The target was a peptidylprolyl isomerase from Carboxylicivirga, or possibly one domain of that protein. Its binding site was mostly helical, with hydrophobic side chains interspersed among polar and charged ones. The binder was a 93-residue minibinder that faced this site mainly with its first and third helices.

Target sequence: MKKLLFILSLALLTNLTVKSQATTQEIGLIGSILKSEVKVFFAQNMDLATNEAETFWEIYEAYEAELKPMSQQRIKFLQSIAENEGKMTEEELDKTIQQGIKITKKRTSLRAKYYKQMKKKLGIKVASQFYQIDGYINAHISASLHEGLPLIIPTED

Starting binder sequence: MDEFREIVRYLFEAFIDFIEKTPNLDDEMKKRLVKRLNELKEEFDEEFEKFLKDAEKSDDPEETREKLMALLLDFANDFDDVFREYIEYLKSQ

The predicted pose of the binder on its target:
């Protein structure tokens, strides 16, 4: 039940960014609310010993700081797809898809970087839990963001 | 609309539960953080009730959306302040 409420809140907030064509300022505000939700979710679901907590949160906050601009880039990119529905040539569509792939690779590399850092300083248990929880959150945010997208159709000439 | 109230209420209660269950956290610090979180939860409930009354009378959906976002930002800032206080306490140990 509490995971369901968390999932619903993520879906509602993320849907507002792409589907409603939120401004940069609004994306920042929604991002701040999501940050609070994600921190609490980690706090409740990580199995941290007292001596692990300080180091975990230091690493997590560094991760979140690097993730934030990538998350904004992803939302803006998805908004551009929604805004330009039916307005792109095949060449423009290919360039757009390649950008999407690049964004995904960049985010995956960041997650791998911080898994390794967590593992090094806090051991495999904490790192695995971090990666699993982060992956769960990312999957739900991604699904919600993509729900606002039409199927891409190139322009006819 | 009531979904946002439930989400915020859940987040405050979840943070309180986390603080209360945290081993080796000083009892006075637990009391202080929990007291602050309960105060913020009550403040948000009051502000959200005002927002609902204003929204009910409004004929401007964009203004209502902006007011909701401002209210949720206040929550996020207040929540983050308490979380930062908790982290700063961890660093002092």
């Amino acid at each position: 039940m509490k995971k369901l409420l968390f999932i619903l809140s993520l879906a509602l907030l993320t849907n507002l960014t792409v589907k409603s064509q939120a401004t940069t300022q609004e994306i920042g505000l929604i991002g701040s609310i999501l940050k609070s939700e994600v921190k609490v979710f980690f706090a409740q679901n990580m199995d941290l010993a007292t001596n692990e907590a300080e180091t975990f949160w230091e690493i997590y906050e560094a991760y979140e700081a690097e993730l934030k601009p990538m998350s904004q880039q992803r939302i803006k990119f998805l908004q551009s797809i929604a805004e330009n529905e039916g307005k792109m040539t095949e060449e423009e569509l290919d360039k757009t898809i390649q950008q999407g792939i690049k964004i995904t690779k960049k985010r995956t590399s960041l997650r791998a970087k911080y898994y390794k850092q967590m593992k090094k300083k806090l051991g495999i248990k904490v790192a695995s839990q971090f990666y699993q929880i982060d992956g769960y959150i990312n999957a739900h945010i991604s699904a919600s963001l993509h729900e606002g997208l039409p199927l891409i159709i190139p322009t006819e000439d | 609309m009531d979904e946002f109230r439930e989400i915020v209420r859940y987040l405050f209660e979840a943070f309180i539960d986390f603080i209360e269950k945290t081993p080796n956290l000083d009892d006075e610090m637990k009391k202080r953080l929990v007291k602050r979180l309960n105060e913020l939860k009550e403040e948000f409930d009051e502000e959200f009730e005002k927002f609902l009354k204003d929204a009910e009378k409004s004929d401007d959906p964009e203004e209502t959306r902006e007011k909701l976002m401002a209210l949720l930002l206040d929550f996020a800032n207040d929540f983050d302040d308490v979380f930062r206080e908790y982290i700063e306490y961890l660093k002092s140990q």

Nothing was measured in a lab; every structure and effect described here was computed. Each step made substitutions in the current lead, the best binder up to that point, and was judged against it.

## Step 1: A14Y + R65T

In helix 1 of the binder, A14 rested against the target's Q44, while R65 in helix 3 formed a salt bridge with the target's E26. Replacing both was predicted to be damaging, and the starting design remained the lead. The variant could not be placed reliably on the target. Tyrosine may have been too bulky for an alanine's place, and threonine could not keep the salt bridge, but the two effects were inseparable.

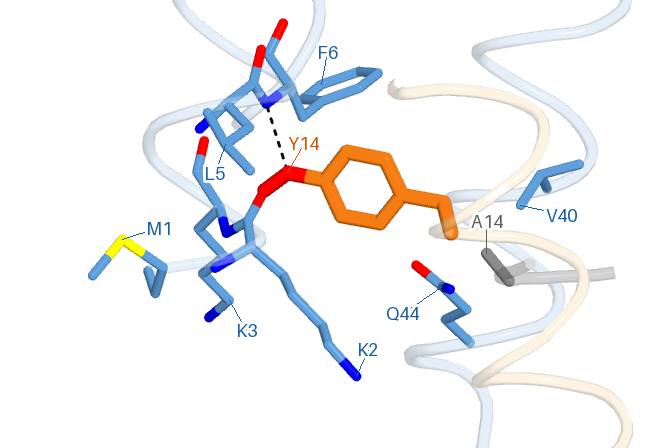
A14Y near the target's K2, L5, V40 and Q44, with the old side chain in gray, the new one in orange and target residues in blue. Here and below, any dashes link polar atoms that lie close in one sampled model; the text counts only contacts that most of the models share.

## Step 2: F83I

The ring of the binder's F83, in helix 3, lay against the target's K39 and W57. With isoleucine there, predicted binding was reduced, and the substitution was dropped. No dependable pose emerged. A flat ring can cover both a tryptophan and the hydrocarbon stem of a lysine, which a shorter, branched side chain probably did less well.

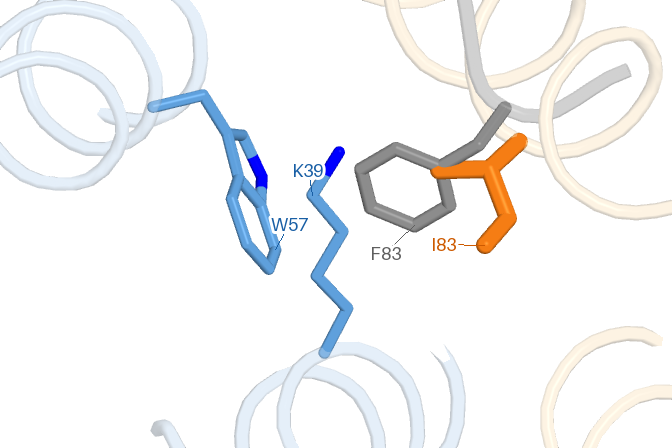
F83I beside the target's K39 and W57.

## Step 3: L11R

L11, in the binder's first helix, touched the target's E37 and V40. Arginine was predicted to destabilize the complex and was not kept. The binding geometry became uncertain. Although the nearby glutamate offered a possible charge partner, putting a charged group where leucine had covered a valine may have cost more than it returned.

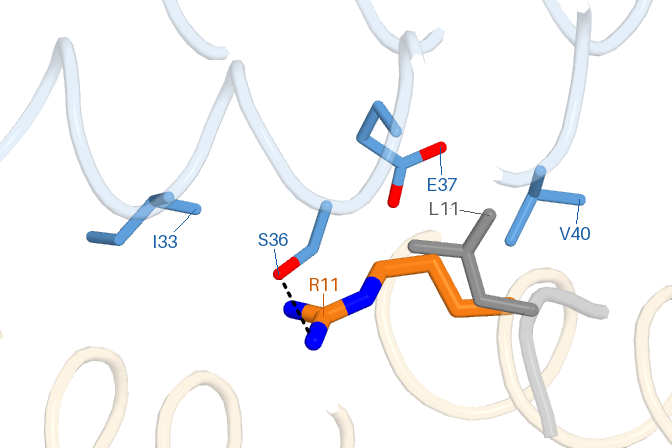
L11R with the target's I33, S36, E37 and V40.

## Step 4: F4Y

Near the start of helix 1, the binder's F4 sat on the target's L12 and L13. Tyrosine was predicted to be tolerated, and with no clear gain the lead stayed as it was. The new ring met the target's L16 instead, so one leucine contact apparently served about as well as another.

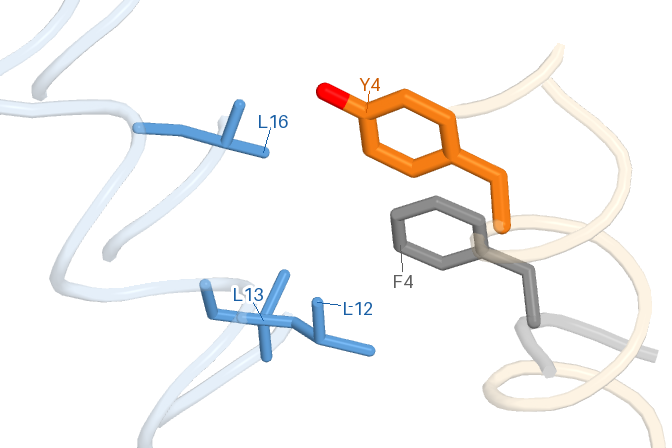
F4Y among the target's L12, L13 and L16.

## Step 5: Y86A + L90I

Both positions lay late in the binder's third helix, where Y86 grazed the target's A53 and W57, and L90 leaned on its A53 and E54. Predicted binding was reduced, so the pair was discarded. The modelled pose was too uncertain to read contacts from. Alanine removed a large ring, and isoleucine branches closer to the backbone than leucine and suits helices less well; either could have been responsible.

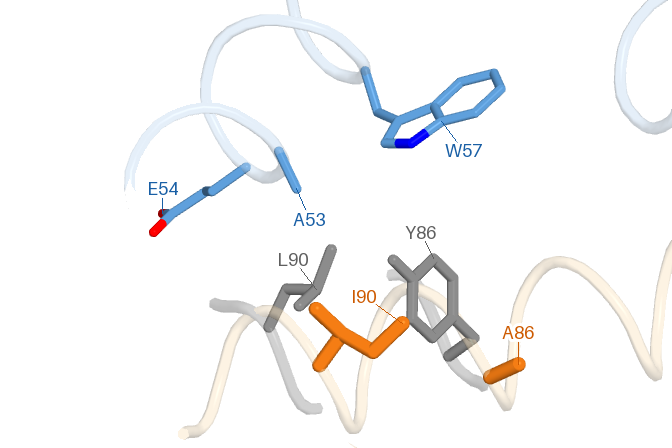
Y86A + L90I opposite the target's A53, E54 and W57.

## Step 6: I87V

The binder's I87, also in helix 3, contacted the target's W57. Shortening it to valine left predicted binding essentially unchanged, and isoleucine was retained. Valine still reached the tryptophan, suggesting that the extra carbon added little. Elsewhere, the binder's L90 lost touch with the target's E54, while its E62 moved away from the like-charged target residue E26.

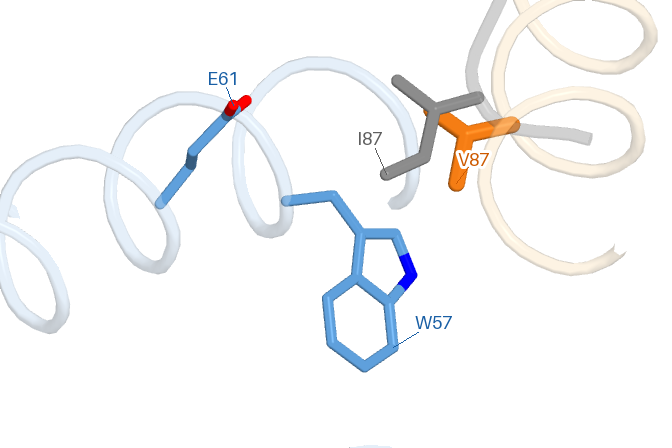
I87V next to the target's W57 and E61.

## Step 7: N24Q

N24, in the loop after the binder's first helix, touched the target's T50 and hydrogen bonded to it. Glutamine was predicted to be strongly advantageous, and this variant became the current lead.

Q24 lacked that hydrogen bond but lay against both T50 and A53 of the target. The binder's Y86 now packed against the target's W57 and hydrogen bonded to it, while the binder's A76 slipped off the target's I33. One extra methylene may have let this end of the binder settle into a better position, spreading the benefit beyond the substituted residue.

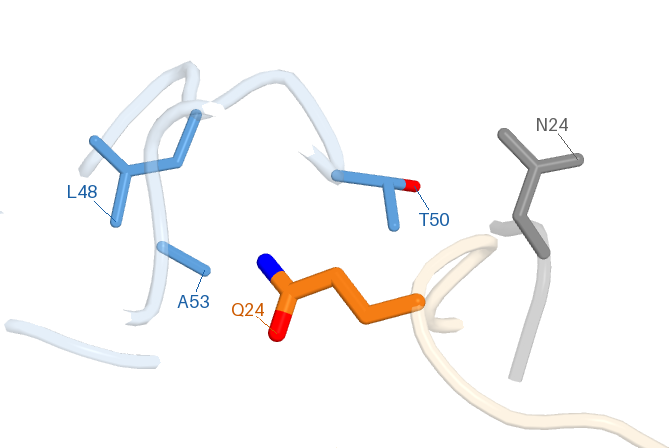
N24Q near the target's L48, T50 and A53, with the old binder laid onto the new pose.

## Step 8: A76N

In the current lead, A76 in the middle of helix 3 only brushed the target's S32 and S36. Asparagine improved predicted binding and was carried forward alongside Q24. It fitted against the target's S32 and I33 and made a hydrogen bond to its S36. A small amide probably suited this spot because it filled the gap while giving the serine hydroxyl a partner.

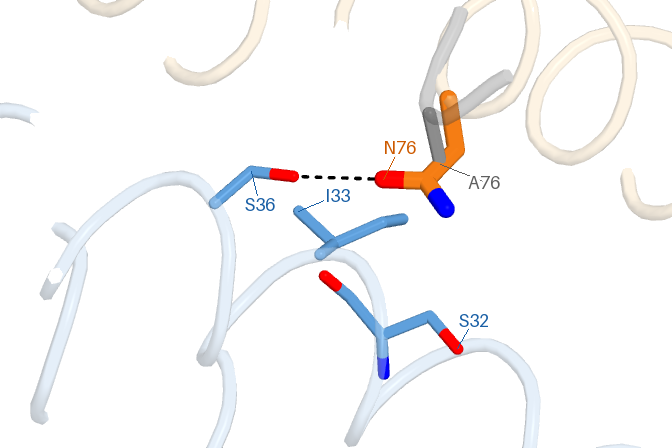
A76N facing the target's S32, I33 and S36.

## Step 9: F15Y + L90M

The binder's F15, in helix 1, covered the target's V40, and its L90 lay on the target's A53 and E54. Together the substitutions were predicted to be severely damaging, and neither was adopted.

Y15 stayed on the valine, but M90 made only glancing contact with the target's T50. The binder's Y86 lost its packing and hydrogen bond with the target's W57, and its Q24 left the target's A53. That end of the interface seemed to loosen, although this step alone could not assign the blame.

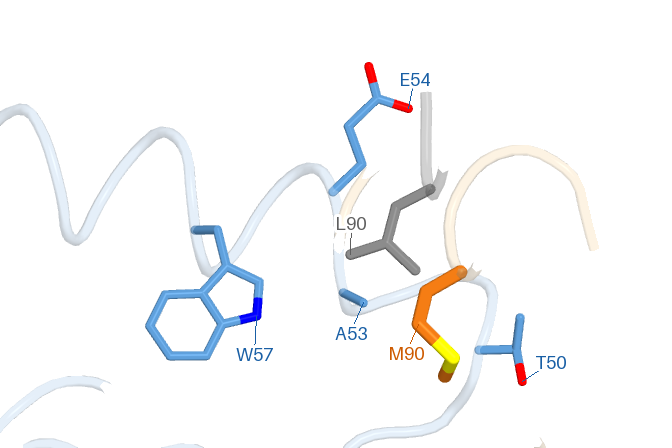
L90M with the target's T50, A53, E54 and W57.

## Step 10: N76Y

The binder's N76 touched the target's S32 and I33 and hydrogen bonded to its S36. Tyrosine was predicted to destabilize the complex, so asparagine stayed. Of those contacts, the ring kept only S32. With alanine apparently too short and tyrosine probably too long to pair with S36, this position seemed to need a polar group at just the right distance.

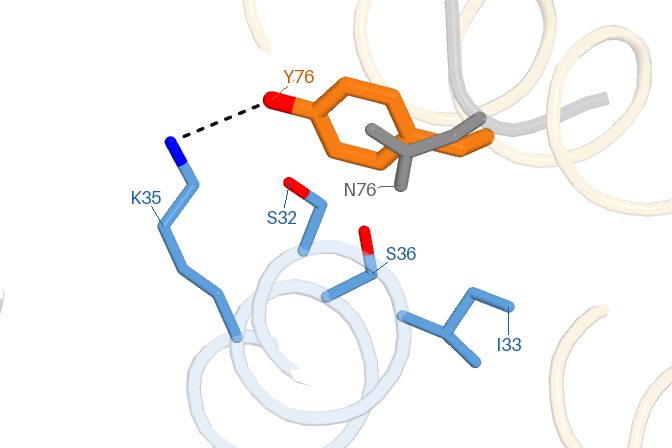
N76Y beside the target's S32, I33, K35 and S36.

## Step 11: F83W

In the current lead, F83 still lay against the target's K39 and W57. Predicted binding was about the same with tryptophan, which was not taken forward.

The larger ring kept both partners, reached the target's A43 and hydrogen bonded to its E61. The binder's D17 also gained a hydrogen bond to the target's Q44, but its F18 came off that glutamine and its Y86 stopped packing on the target's W57. Gains and losses may have cancelled: additional contacts at one position need not improve the whole interface.

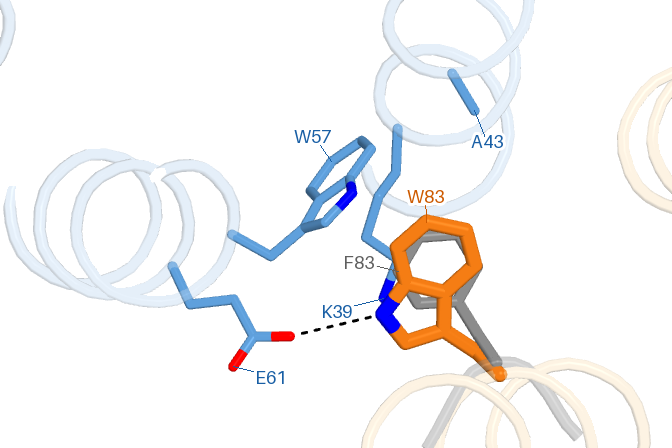
F83W among the target's K39, A43, W57 and E61.

## Step 12: F83I

Isoleucine again replaced the binder's F83, neighbor of the target's K39 and W57, this time in a lead carrying Q24 and N76. Predicted binding was sharply reduced, and the variant was set aside.

I83 touched the target's S36, K39 and V40 but missed W57, and the binder's L90 lost the target's A53 and E54. A new salt bridge from the binder's K91 to the target's E61 did not compensate. Taken with steps 2 and 11, this suggested that position 83 needed an aromatic ring able to reach W57.

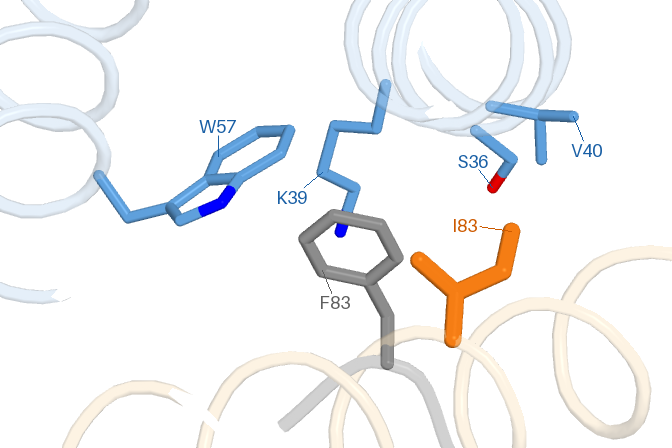
F83I with the target's S36, K39, V40 and W57.

## Step 13: F15Y

Here the binder's F15, which sat on the target's V40, was changed by itself. The added hydroxyl was predicted to be highly damaging, and phenylalanine remained.

Tyrosine still touched V40, and the one contact lost was a hydrogen bond between the binder's D80 and the target's S36. That hardly explained so large an effect, though burying a hydroxyl without a partner is one possibility. F15Y could thus have accounted for the result of step 9, leaving the effect of L90M unknown.

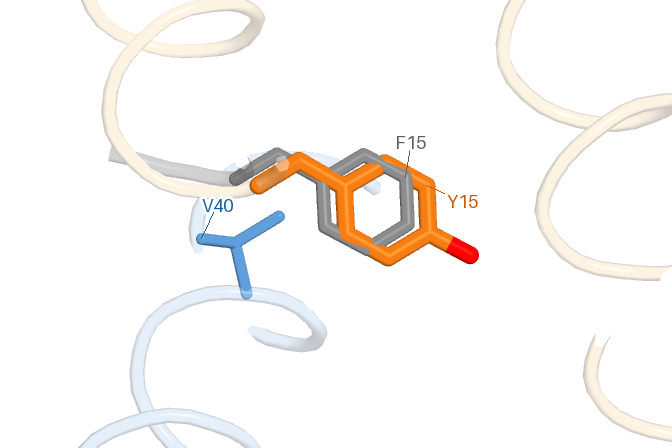
F15Y against the target's V40.

## Step 14: F18I

Further along helix 1, the binder's F18 rested on the target's A43 and Q44. Isoleucine was predicted to destabilize the complex greatly and was rejected.

It kept both contacts and added the target's V40, but the binder's F15 lost that same valine. The hydrogen bond from the binder's D80 to the target's S36 also disappeared, and the binder's Q24 shifted from the target's A53 to T50. The branched side chain may have disturbed packing that the two phenylalanines had shared.

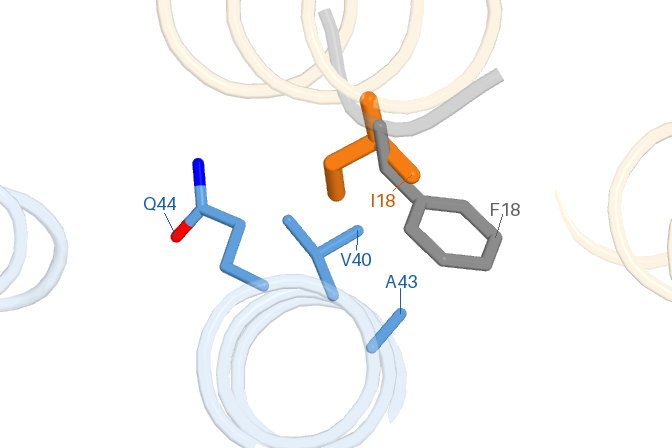
F18I near the target's V40, A43 and Q44.

## Step 15: L72F + R84D

In the binder's third helix, L72 contacted the target's I33, and R84 formed a salt bridge with the target's E61. Predicted binding was reduced, leaving the current lead in place. F72 still met I33, whereas D84 had no persistent partner. Reversing a charge opposite a glutamate was a plausible cause, but crowding by the new ring could not be excluded.

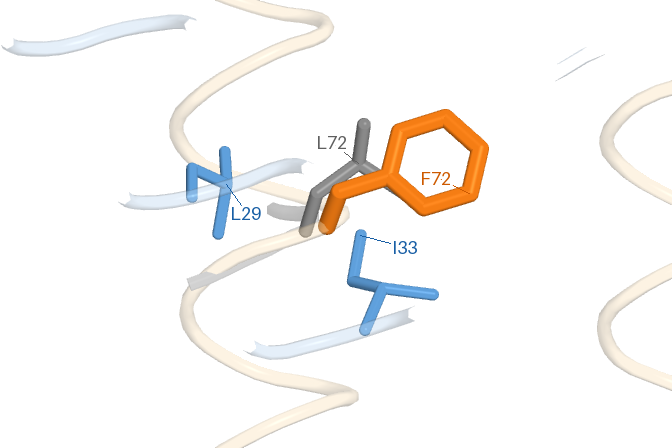
L72F beside the target's L29 and I33.

## Step 16: L72A

This step cut the binder's L72, which lay on the target's I33, back to a methyl group. The substitution was predicted to be damaging and was not retained. Alanine touched the target's L29 but no longer I33, probably leaving that hydrophobic surface less well covered.

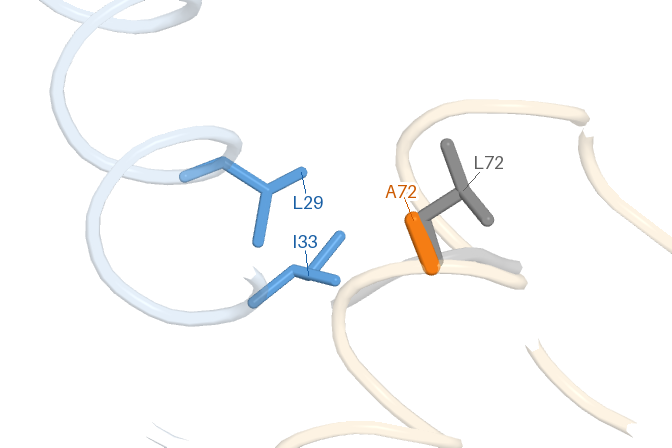
L72A with the target's L29 and I33.

## Step 17: V8M + I87R

V8, in the binder's first helix, had no lasting contact with the target, while I87 in helix 3 touched the target's W57. The pair was predicted to stabilize the complex, and both substitutions entered the current lead.

M8 reached the target's I33. R87 kept the W57 contact and added salt bridges to the target's E54 and E61. The binder's F4 also gained the target's I30, while its Q24 and N76 lost the target's A53 and S32, respectively. Methionine's reach could have extended the hydrophobic packing, and arginine's long stem and positive tip suited a tryptophan flanked by glutamates. Neither was tried alone, so the credit belonged to the pair.

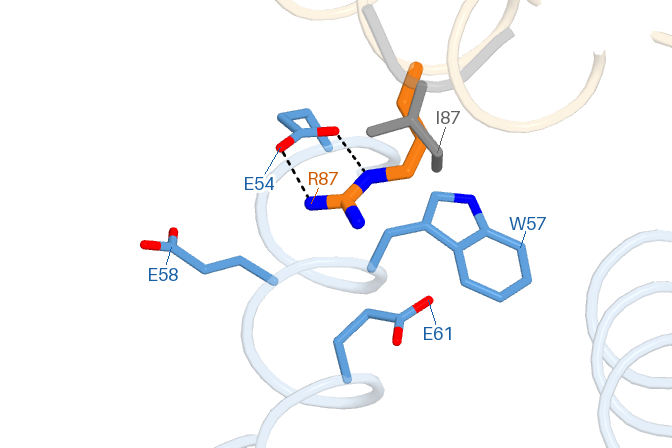
I87R among the target's E54, W57, E58 and E61.

## Step 18: F79I

The binder's F79, in helix 3, lay over the target's S36 and V40. Isoleucine was predicted to be tolerated, but brought no clear advantage and was not kept. It made no consistent target contact. Meanwhile, the binder's F4, I7 and Y10 picked up the target's L16, L13 and F6, respectively, as F4 and I7 gave up other partners. This rearrangement may have offset the loss, or the ring may simply have contributed little.

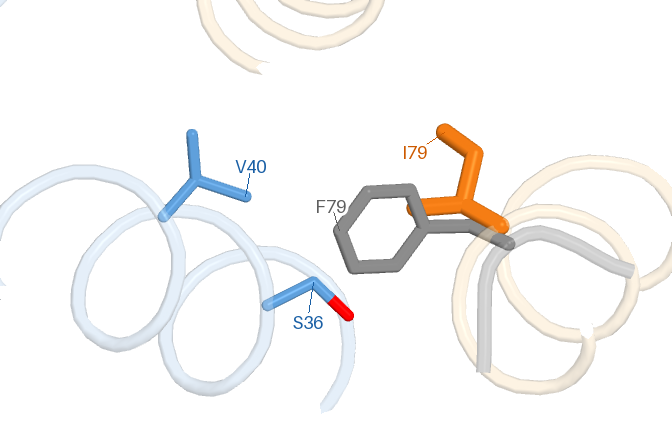
F79I opposite the target's S36 and V40.

## What the predictions favored

The best design came from step 17 and carried V8M + N24Q + A76N + I87R. Its predicted binding was greatly improved over the start, and its interface was modelled with confidence.

Final binder sequence: MDEFREIMRYLFEAFIDFIEKTPQLDDEMKKRLVKRLNELKEEFDEEFEKFLKDAEKSDDPEETREKLMALLLDFNNDFDDVFREYREYLKSQ

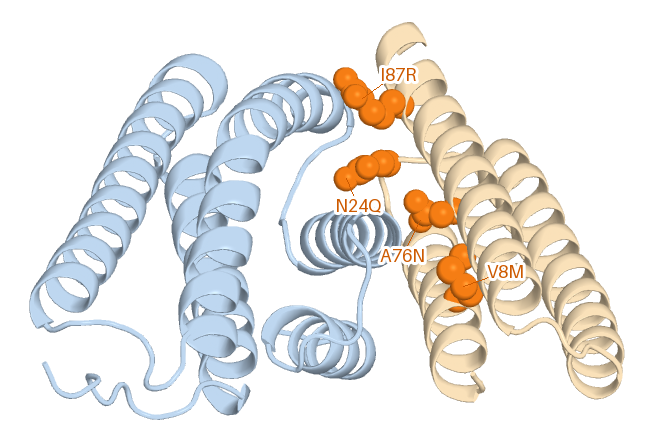
The whole final complex, with the target in pale blue, the binder in pale orange and side chains that differ from the start as orange spheres.

The predictions favored a hydrophobic center on the binder: phenylalanines at 15 and 18 over the target's V40, A43 and Q44, leucine at 11, leucine at 72 near the target's L29 and I33, and an aromatic ring at 83 against the target's K39 and W57. Binder positions 4 and 79 were more forgiving.

Around that center, they favored polar side chains of the right length. Glutamine at binder position 24 gave the largest predicted gain and, in the final model, hydrogen bonded to the backbone of the target's L48. Asparagine at 76 paired with the target's S36. Arginine at 87, between the target's E54 and E61, was favored together with methionine at 8 on the target's I33.

The binder substitutions to avoid were arginine at 11, tyrosine at 15 or 76, isoleucine at 18 or 83, and alanine at 72. With less certainty, since they were changed only in pairs, the predictions also favored keeping the binder's A14, Y86 and L90, and its R65 and R84 opposite the target's glutamates.